Biochemist: How does a nanobody grip a patch of strands and loops where greasy side chains lie among polar and charged ones? It has to cover the first kind without stranding the second away from water. The target is single-stranded DNA-binding protein from Bartonella, possibly just one domain of it.

Target sequence: MLNKVTLIGYLGADPEGKMMPSGAEIVNFQLATSQSYTDKETHQKIKKTEWHSVVIFNPQLAKIALQYLNKGSKIYLEGQLQTRKWQDKKGQDHSTTEIILPQYKSK

Starting nanobody: QVQLVESGGGLVQAGDSLRLSCAASGRTDDIFAMGWFRQAPGKERERVASIYLYDDFTDYADSVKGRFTISRDNAKRTLYLQMNTLKPEDTAVYYCAADDYYYQSYWGQGTQVTVSS

In silico complex, binder last:
């Protein structure tokens, strides 16, 4: 089976680090990818942007991201999709799909 | 669900060594990192050492570098903390922690380490 995501895009804000109870630091950021097309009726160029939640669990890549990346940085990444479930303060269930860069098989 | 159980704490004298163990049980396949932290009475909890399970990449607090070594035995699903050259300042309850890729965190109940001068 294959679960692989490859993206080239721009960071929407500076990467953020989070210290986990184990002492591991993970890094997250939002990555924008865009495509453009021309509206046939108005002849206006339309830009569609998709935002991707990226989480780096790989410690070497997390360090690189915090040290070298900022809002507007253009990057290439390879990761995998992962959906996690969580419950908000009101007790409602949510699912969040993220692109994770695990220690194994990430670049 | 993952359960963590610490052992190996006790009363020792300054300069002694002690090895803590943390046995992990349950669904451990998704854990990516484990570590040790400690809390002395009246002080904030402090990270001691961490290890990433894929390649055993480790990181240590400055206060314990060169004296403490984190390691693991994957076959026994056990995390270790070898504490050498103990100081009275190392007196604390030591906790084992683990994090998985799904943002679930697990803690042990702690084991007391007391270092007398």

Structural biologist: All the structures and effects here come from a prediction model, so real binding may differ. Numbering runs sequentially along each chain, not by an antibody scheme. Every swap is in the binder, and each trial is compared with the parent sequence, the best design up to that point.

Biochemist: The first trial swaps Phe32 to Ile in CDR1 and Tyr54 to His in CDR2. What happens?

Structural biologist: Computed binding goes down sharply, and the model cannot place the nanobody reliably. In the parent sequence, Phe32 rests on target Ala24, Ile26 and Phe57, and Tyr54 on target Gln103 and Tyr104. Smaller side chains may cover these surfaces poorly, though either swap could be responsible.

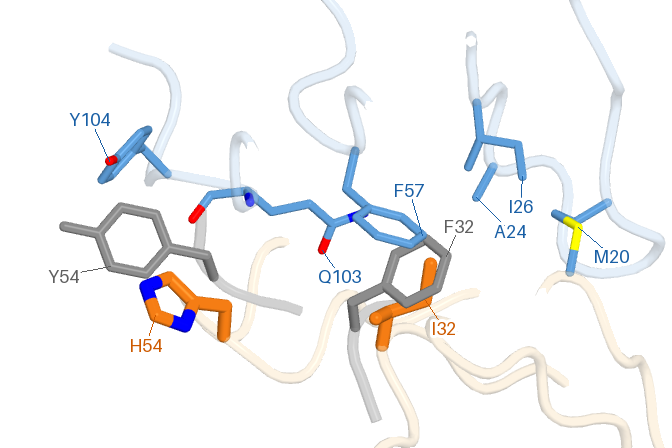
Phe32 to Ile and Tyr54 to His near target Ile26, Phe57, Gln103 and Tyr104, with old side chains gray, new ones orange and target residues blue. The close-ups each come from a single predicted structure, whose polar contacts are dashed; the text follows the consensus of the predictions, so the two can differ.

Biochemist: What about Ala33 to Asn with Leu53 to Gln?

Structural biologist: The predicted effect is negative. Asn33 gains a hydrogen bond to target Ser22, while position 53 still only grazes the target. But binder Ala97 and Asp99 lose contact with target Pro21, and binder Ser50 with target Gly23, suggesting that the new bond comes with a poorer fit around that loop.

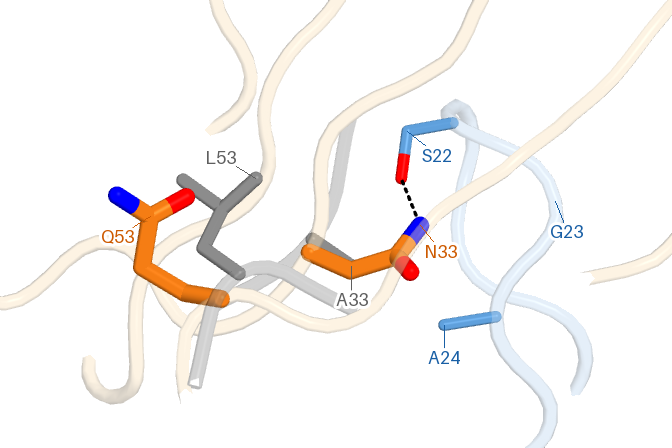
Ala33 to Asn and Leu53 to Gln, with target Ser22, Gly23 and Ala24.

Biochemist: And Ile31 to Leu, Tyr54 to Asp and Asp55 to Ala together?

Structural biologist: Computed binding goes up, and this becomes the parent sequence. Position 31 has no lasting target contact either way. Position 54 gives up its ring contacts, but the binder backbone at 32, 54 and 55 now hydrogen-bonds to target Gln103, and Ala55 nestles against target Pro59. Smaller side chains plausibly let the main chain approach the glutamine.

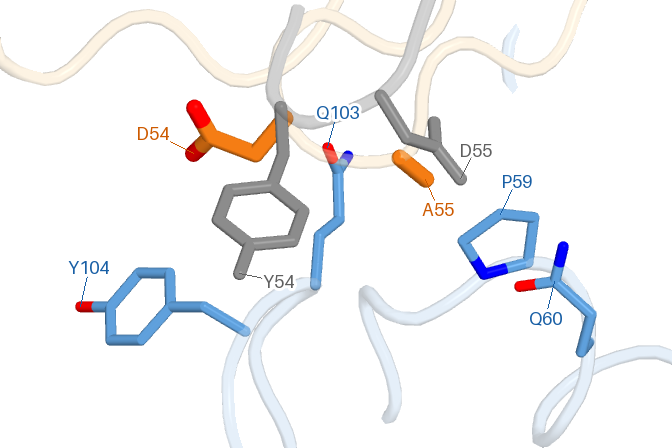
Tyr54 to Asp and Asp55 to Ala, with target Pro59, Gln103 and Tyr104.

Biochemist: How do Tyr52 to Asp, Asp99 to Leu and Tyr101 to Phe fare?

Structural biologist: The predicted effect is strongly negative, with no dependable pose. Tyr52 normally hydrogen-bonds to the backbone of target Glu25, Asp99 to target Ser22, and Tyr101 to the backbone of target Gln103. Each swap removes the group that presumably makes the bond, so I cannot single one out.

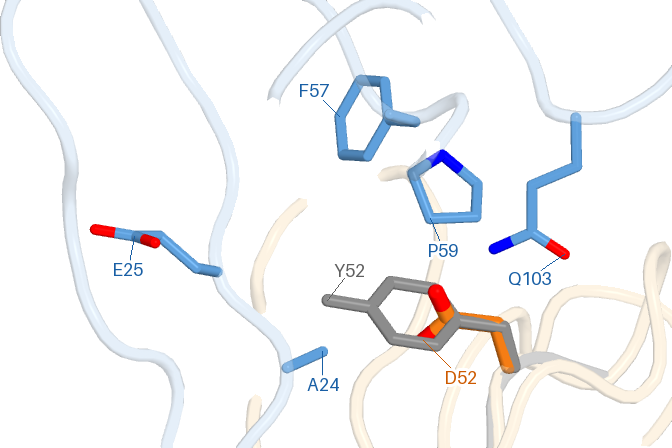
Tyr52 to Asp, laid onto the parent sequence's pose, with target Ala24, Glu25 and Pro59.

Biochemist: Suppose Asp54 to Tyr and Ala55 to Asp restore the original pair, while Leu31 stays.

Structural biologist: Then computed binding goes down. Tyr54 regains target Tyr104, but the binder's backbone bonds to target Gln103 disappear. This ties the earlier gain to the pair at 54 and 55, since Leu31 does not sustain it alone.

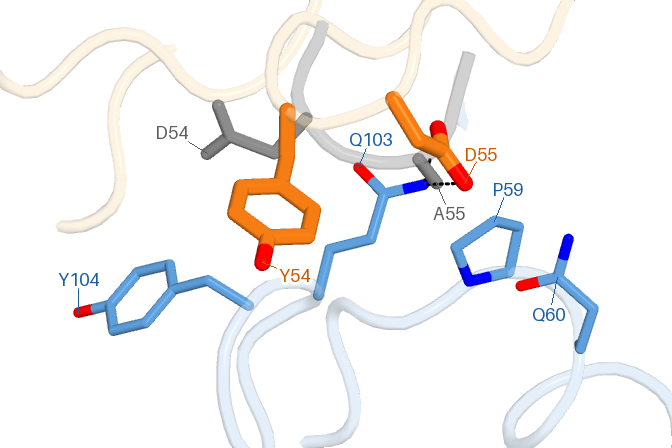
Asp54 to Tyr and Ala55 to Asp, with target Pro59, Gln103 and Tyr104.

Biochemist: In CDR3, what comes of Asp99 to Leu with Tyr103 to Lys?

Structural biologist: A large negative predicted effect, and an uncertain placement. Tyr103 lies against target Arg84 in the parent sequence, while Asp99 bonds to both the side chain and backbone of target Ser22. Leucine's side chain cannot do that, making it a suspect, although neither swap is isolated.

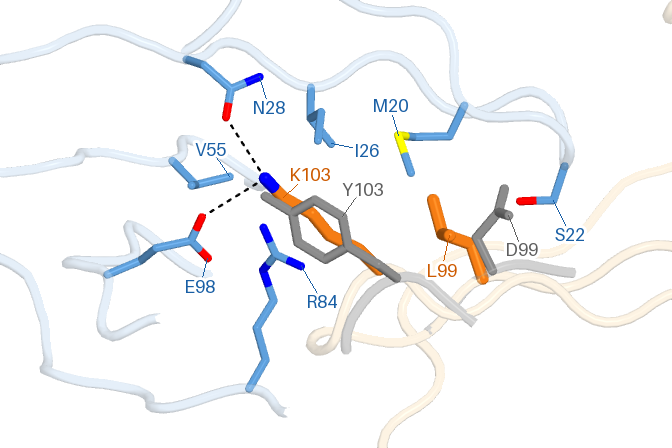
Tyr103 to Lys and Asp99 to Leu, with target Ser22, Arg84 and Glu98.

Biochemist: Take Asp54 to Tyr with Tyr101 to Phe.

Structural biologist: Computed binding goes down. Position 54 loses its backbone bond to target Gln103. Phe101 still meets target Phe57 and keeps its backbone bond to target Gln82, but loses target Pro102 and the bond to the backbone of target Gln103. The missing hydroxyl may account for part of the decline.

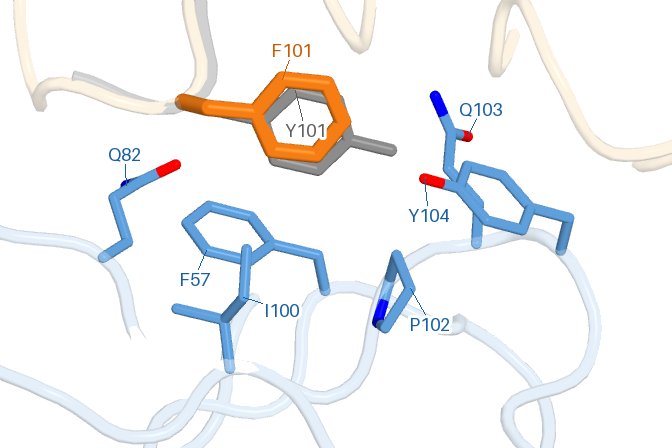
Tyr101 to Phe, with target Phe57, Gln82, Pro102 and Gln103.

Biochemist: What does Phe32 to Pro with Leu53 to Trp do?

Structural biologist: Its predicted effect is strongly negative, and no trustworthy complex emerges. Proline lacks both the aromatic ring and the backbone NH of Phe32, whose main chain bonds to target Gln103. Tryptophan adds bulk where leucine only brushes that glutamine. Either could upset the fit.

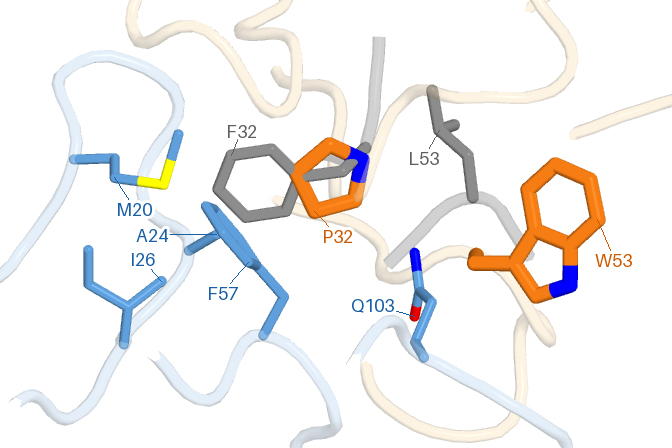
Phe32 to Pro and Leu53 to Trp, with target Ile26, Phe57 and Gln103.

Biochemist: And Phe32 to Asn with Tyr101 to Trp?

Structural biologist: Computed binding goes down steeply, with the pose unresolved. Both original rings touch target Phe57. Asparagine is a polar substitute on a greasy patch, and tryptophan changes the shape and hydrogen bonding of the other ring, so that shared contact may suffer from both sides.

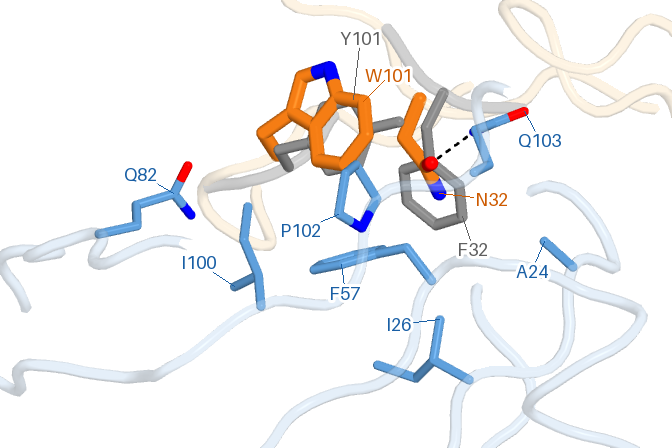
Tyr101 to Trp and Phe32 to Asn, with target Ile26, Phe57 and Pro102.

Biochemist: How about Ala98 to Pro and Tyr102 to Lys?

Structural biologist: The predicted effect is large and negative, again without a reliable pose. Ala98 hardly reaches target Ser22, but proline could distort the base of CDR3. Lysine replaces a ring lying on target Gln82 and may bring positive charge near target Arg84.

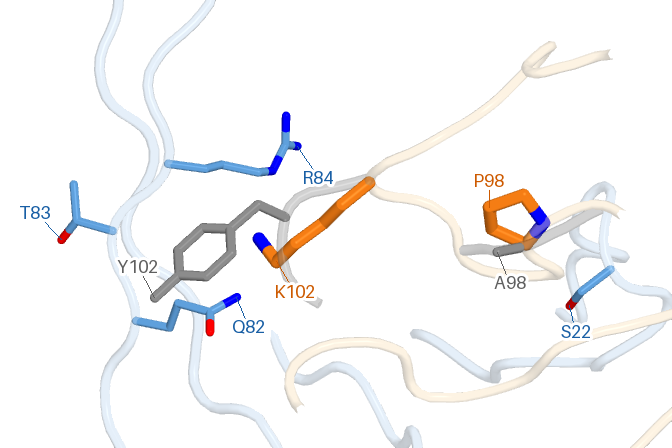
Tyr102 to Lys and Ala98 to Pro, laid onto the parent sequence's pose, with target Ser22, Gln82 and Arg84.

Biochemist: What follows from Phe32 to Trp, Ala33 to Ser and Tyr102 to Ile?

Structural biologist: Computed binding goes far down, and the model settles on no pose. Tryptophan may be too large for Phe32's place on target Ile26 and Phe57. But Ser33 also adds polarity near target Ala24, and Ile102 removes the ring beside target Gln82, so the cause stays open.

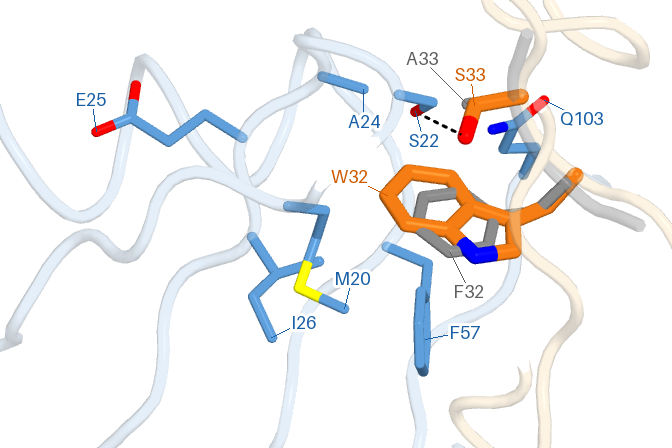
Phe32 to Trp and Ala33 to Ser, with target Ala24, Ile26 and Phe57.

Biochemist: Consider Leu53 to Pro with Tyr103 to Asn.

Structural biologist: That has a negative predicted effect. Pro53 remains marginal, and Asn103 still touches target Arg84, so the local contacts explain little. Elsewhere, binder Phe32 fits less closely against target Gln103, as does binder Asp99 against target Pro21 and Ser22, perhaps because the loops shift.

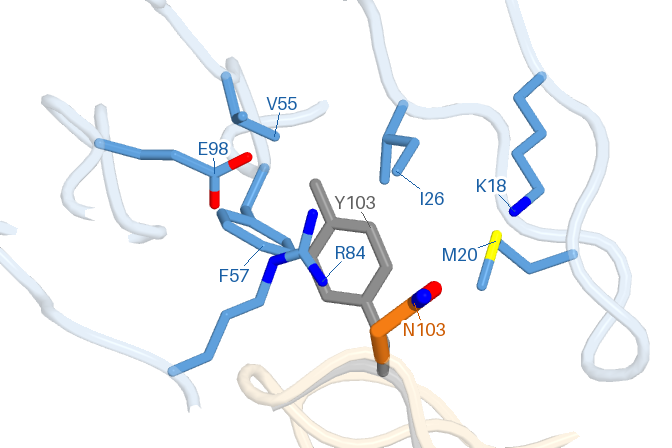
Tyr103 to Asn, with target Ile26, Val55 and Arg84.

Biochemist: What about Gly35 to Arg and Tyr102 to Ser?

Structural biologist: Computed binding goes down a long way. Arg35 bonds to the backbone of target Ser22 and spreads over target Gly23 and Ala24. Meanwhile Ser102 lets go of target Gln82, binder Phe37 leaves target Pro21 and Gly23, and binder Phe32 loses its bond to target Gln103. Arginine may be wedging into space that glycine leaves free.

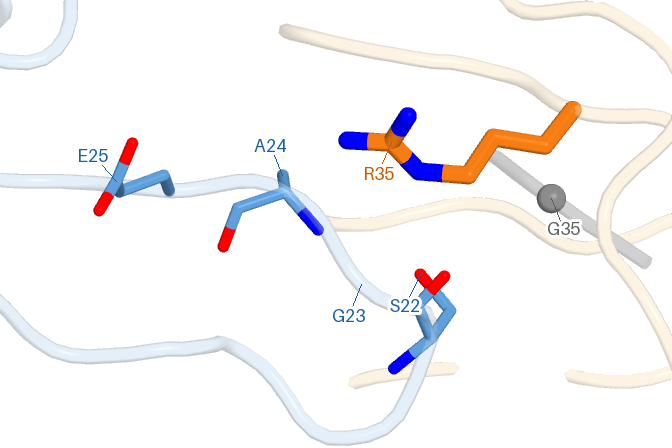
Gly35 to Arg, with target Ser22, Gly23 and Ala24.

Biochemist: And the binder's Phe57 to Tyr with Tyr103 to Arg?

Structural biologist: The predicted effect is positive, and both swaps enter the parent sequence. Tyr57 keeps the CDR2 contact with target Pro59. Arg103 still lies along target Arg84, but adds target Val55 and a salt bridge to target Glu98. That bridge is the likeliest benefit, despite like charges nearby on target Lys18 and Arg84, though Tyr57 may contribute.

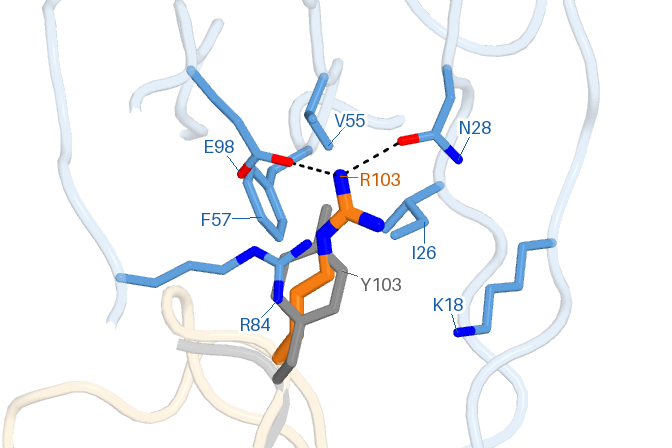
Tyr103 to Arg, with target Lys18, Val55, Arg84 and Glu98.

Biochemist: What happens with Met34 to Arg and Arg103 to Lys?

Structural biologist: Computed binding goes up, and both are carried forward. Position 34 only skims target Ser22 before and after, so its role is unclear. Lys103 keeps the salt bridge, adds a hydrogen bond to target Asn28 and contact with target Ile26, and is no longer close to target Lys18. Lysine's slimmer tip seems to suit this spot, which casts more suspicion on Leu99 in their earlier pairing.

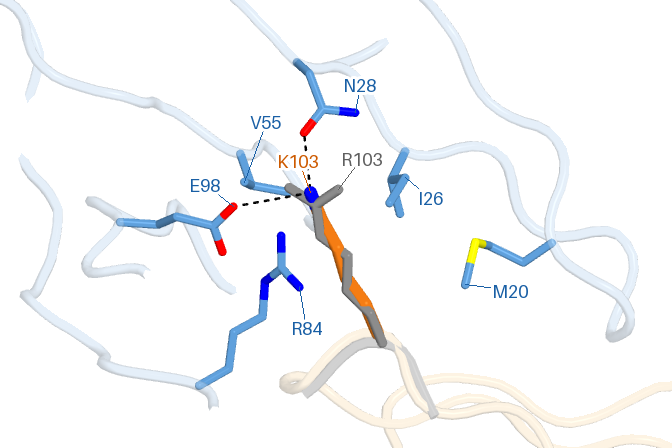
Arg103 to Lys, with target Ile26, Asn28, Arg84 and Glu98.

Biochemist: How do Asp54 to Glu and Ser105 to Ile compare?

Structural biologist: Their predicted effect is strongly negative. Glu54 keeps the backbone bond to target Gln103 and reaches target Tyr104, while Ile105 touches target Pro21 as serine does. Binder Phe37 gains contact with the target's Pro21 loop, but binder Phe32 loses packing and binder Ser50 its bond to target Ser22. The nanobody may be seated differently.

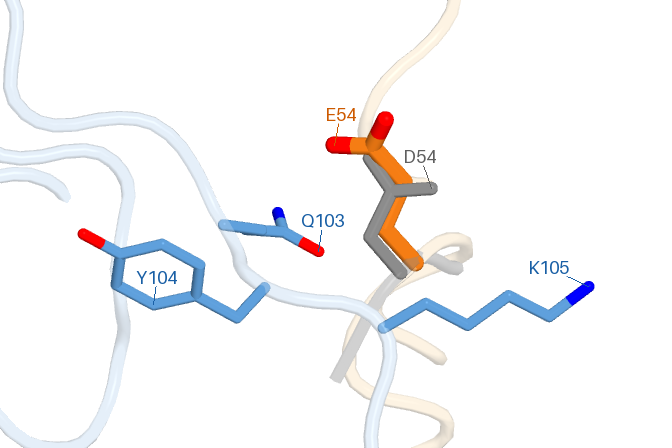
Asp54 to Glu, with target Gln103, Tyr104 and Lys105.

Biochemist: And Asp54 to Glu paired with Ala55 to Ser?

Structural biologist: Computed binding is essentially unchanged, and the parent sequence stays. Both positions keep their backbone bonds to target Gln103, although Ser55 loses alanine's contact with target Pro59. Since glutamate is tolerated here, Ile105 is the likelier cause of the previous drop.

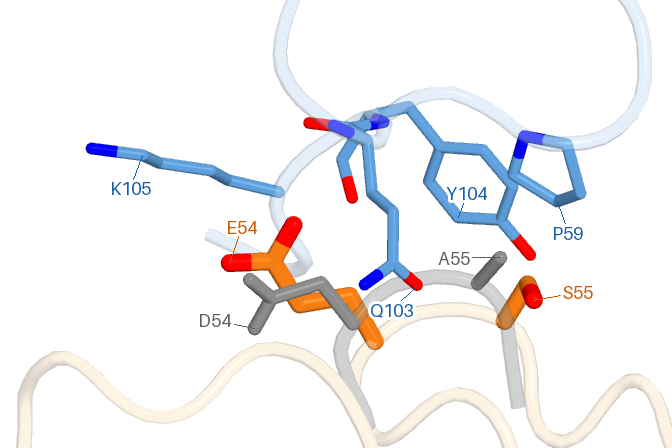
Asp54 to Glu and Ala55 to Ser, with target Pro59, Gln103 and Tyr104.

Biochemist: What do Tyr101 to Arg and Tyr102 to Trp give?

Structural biologist: A large negative predicted effect. Trp102 adds target Thr83 to the existing contacts with target Gln82 and Arg84. Arg101 keeps only the backbone bond to target Gln82, losing target Phe57, Pro102, Gln103 and Tyr104. A flexible, charged chain is probably a poor replacement for a ring on that largely nonpolar surface.

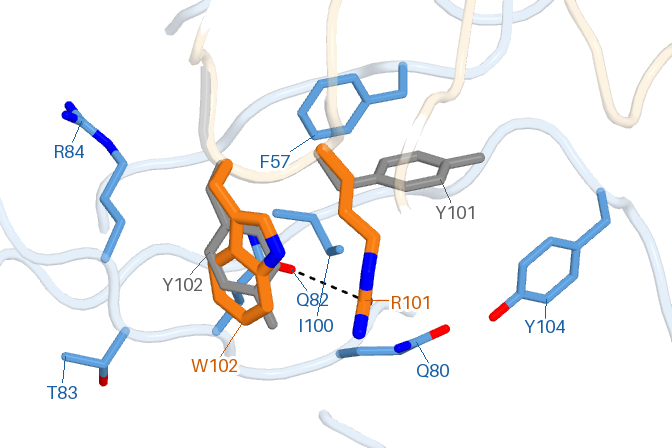
Tyr101 to Arg and Tyr102 to Trp, with target Phe57, Gln82, Arg84 and Tyr104.

Biochemist: And Ser50 to Asp, Tyr52 to Met and Tyr101 to Phe?

Structural biologist: Computed binding goes down heavily, leaving no credible pose. The original hydroxyls appear to bond to the target backbone at Ser22, Glu25 and Gln103, respectively, and all are removed. Phe101 retains a pose in an earlier trial, so the swaps at 50 and 52 probably add to the damage.

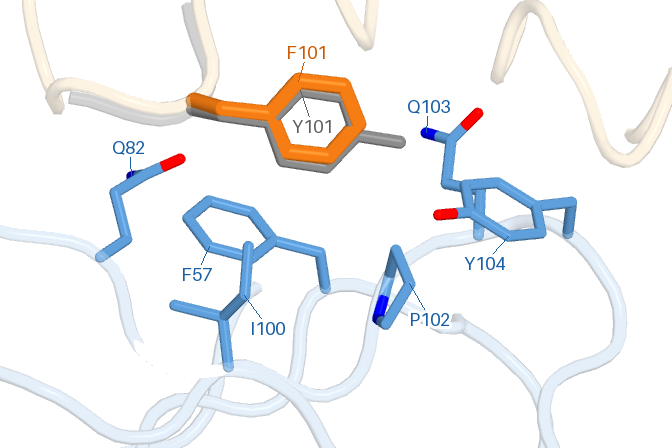
Tyr101 to Phe, with target Phe57, Pro102, Gln103 and Tyr104.

Biochemist: Which design is best overall?

Structural biologist: The one carrying Leu31, Arg34, Asp54, Ala55, Tyr57 and Lys103. Its computed binding is far above the starting design's, and its interface is confidently predicted.

Final nanobody: QVQLVESGGGLVQAGDSLRLSCAASGRTDDLFARGWFRQAPGKERERVASIYLDADYTDYADSVKGRFTISRDNAKRTLYLQMNTLKPEDTAVYYCAADDYYKQSYWGQGTQVTVSS

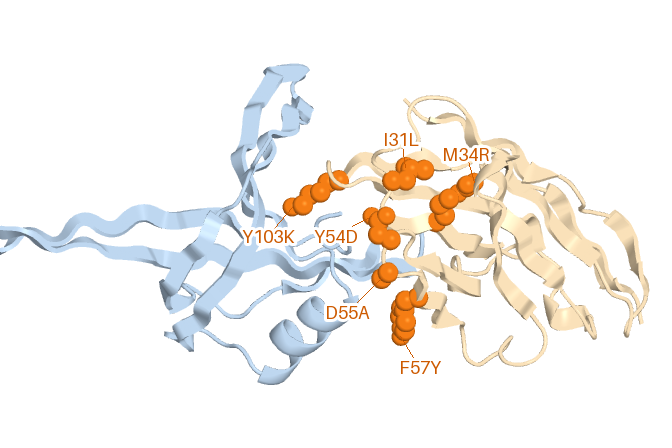
The final complex, with the target pale blue, the binder pale orange and side chains that differ from the start as orange spheres.

Biochemist: So what does this target want from a binder?

Structural biologist: The predictions favor aromatic cover with well-placed polar groups. That means binder Phe32 and Tyr101 around target Phe57, binder Tyr52 between target Ala24 and Pro59, and binder Tyr102 along target Gln82 and Arg84. Binder Ser50 and Asp99 supply hydrogen bonds to target Ser22. An acidic residue at binder 54 with a small one at 55 suits backbone bonding to target Gln103. At binder 103, they favor a positive charge reaching target Glu98, with lysine in the best design.

They disfavor replacing those rings or polar anchors, adding bulk at binder 35 or 105 beside the target's Pro21 loop, and putting proline into the binding loops. Because the swaps come in groups, these single-position preferences remain inferences.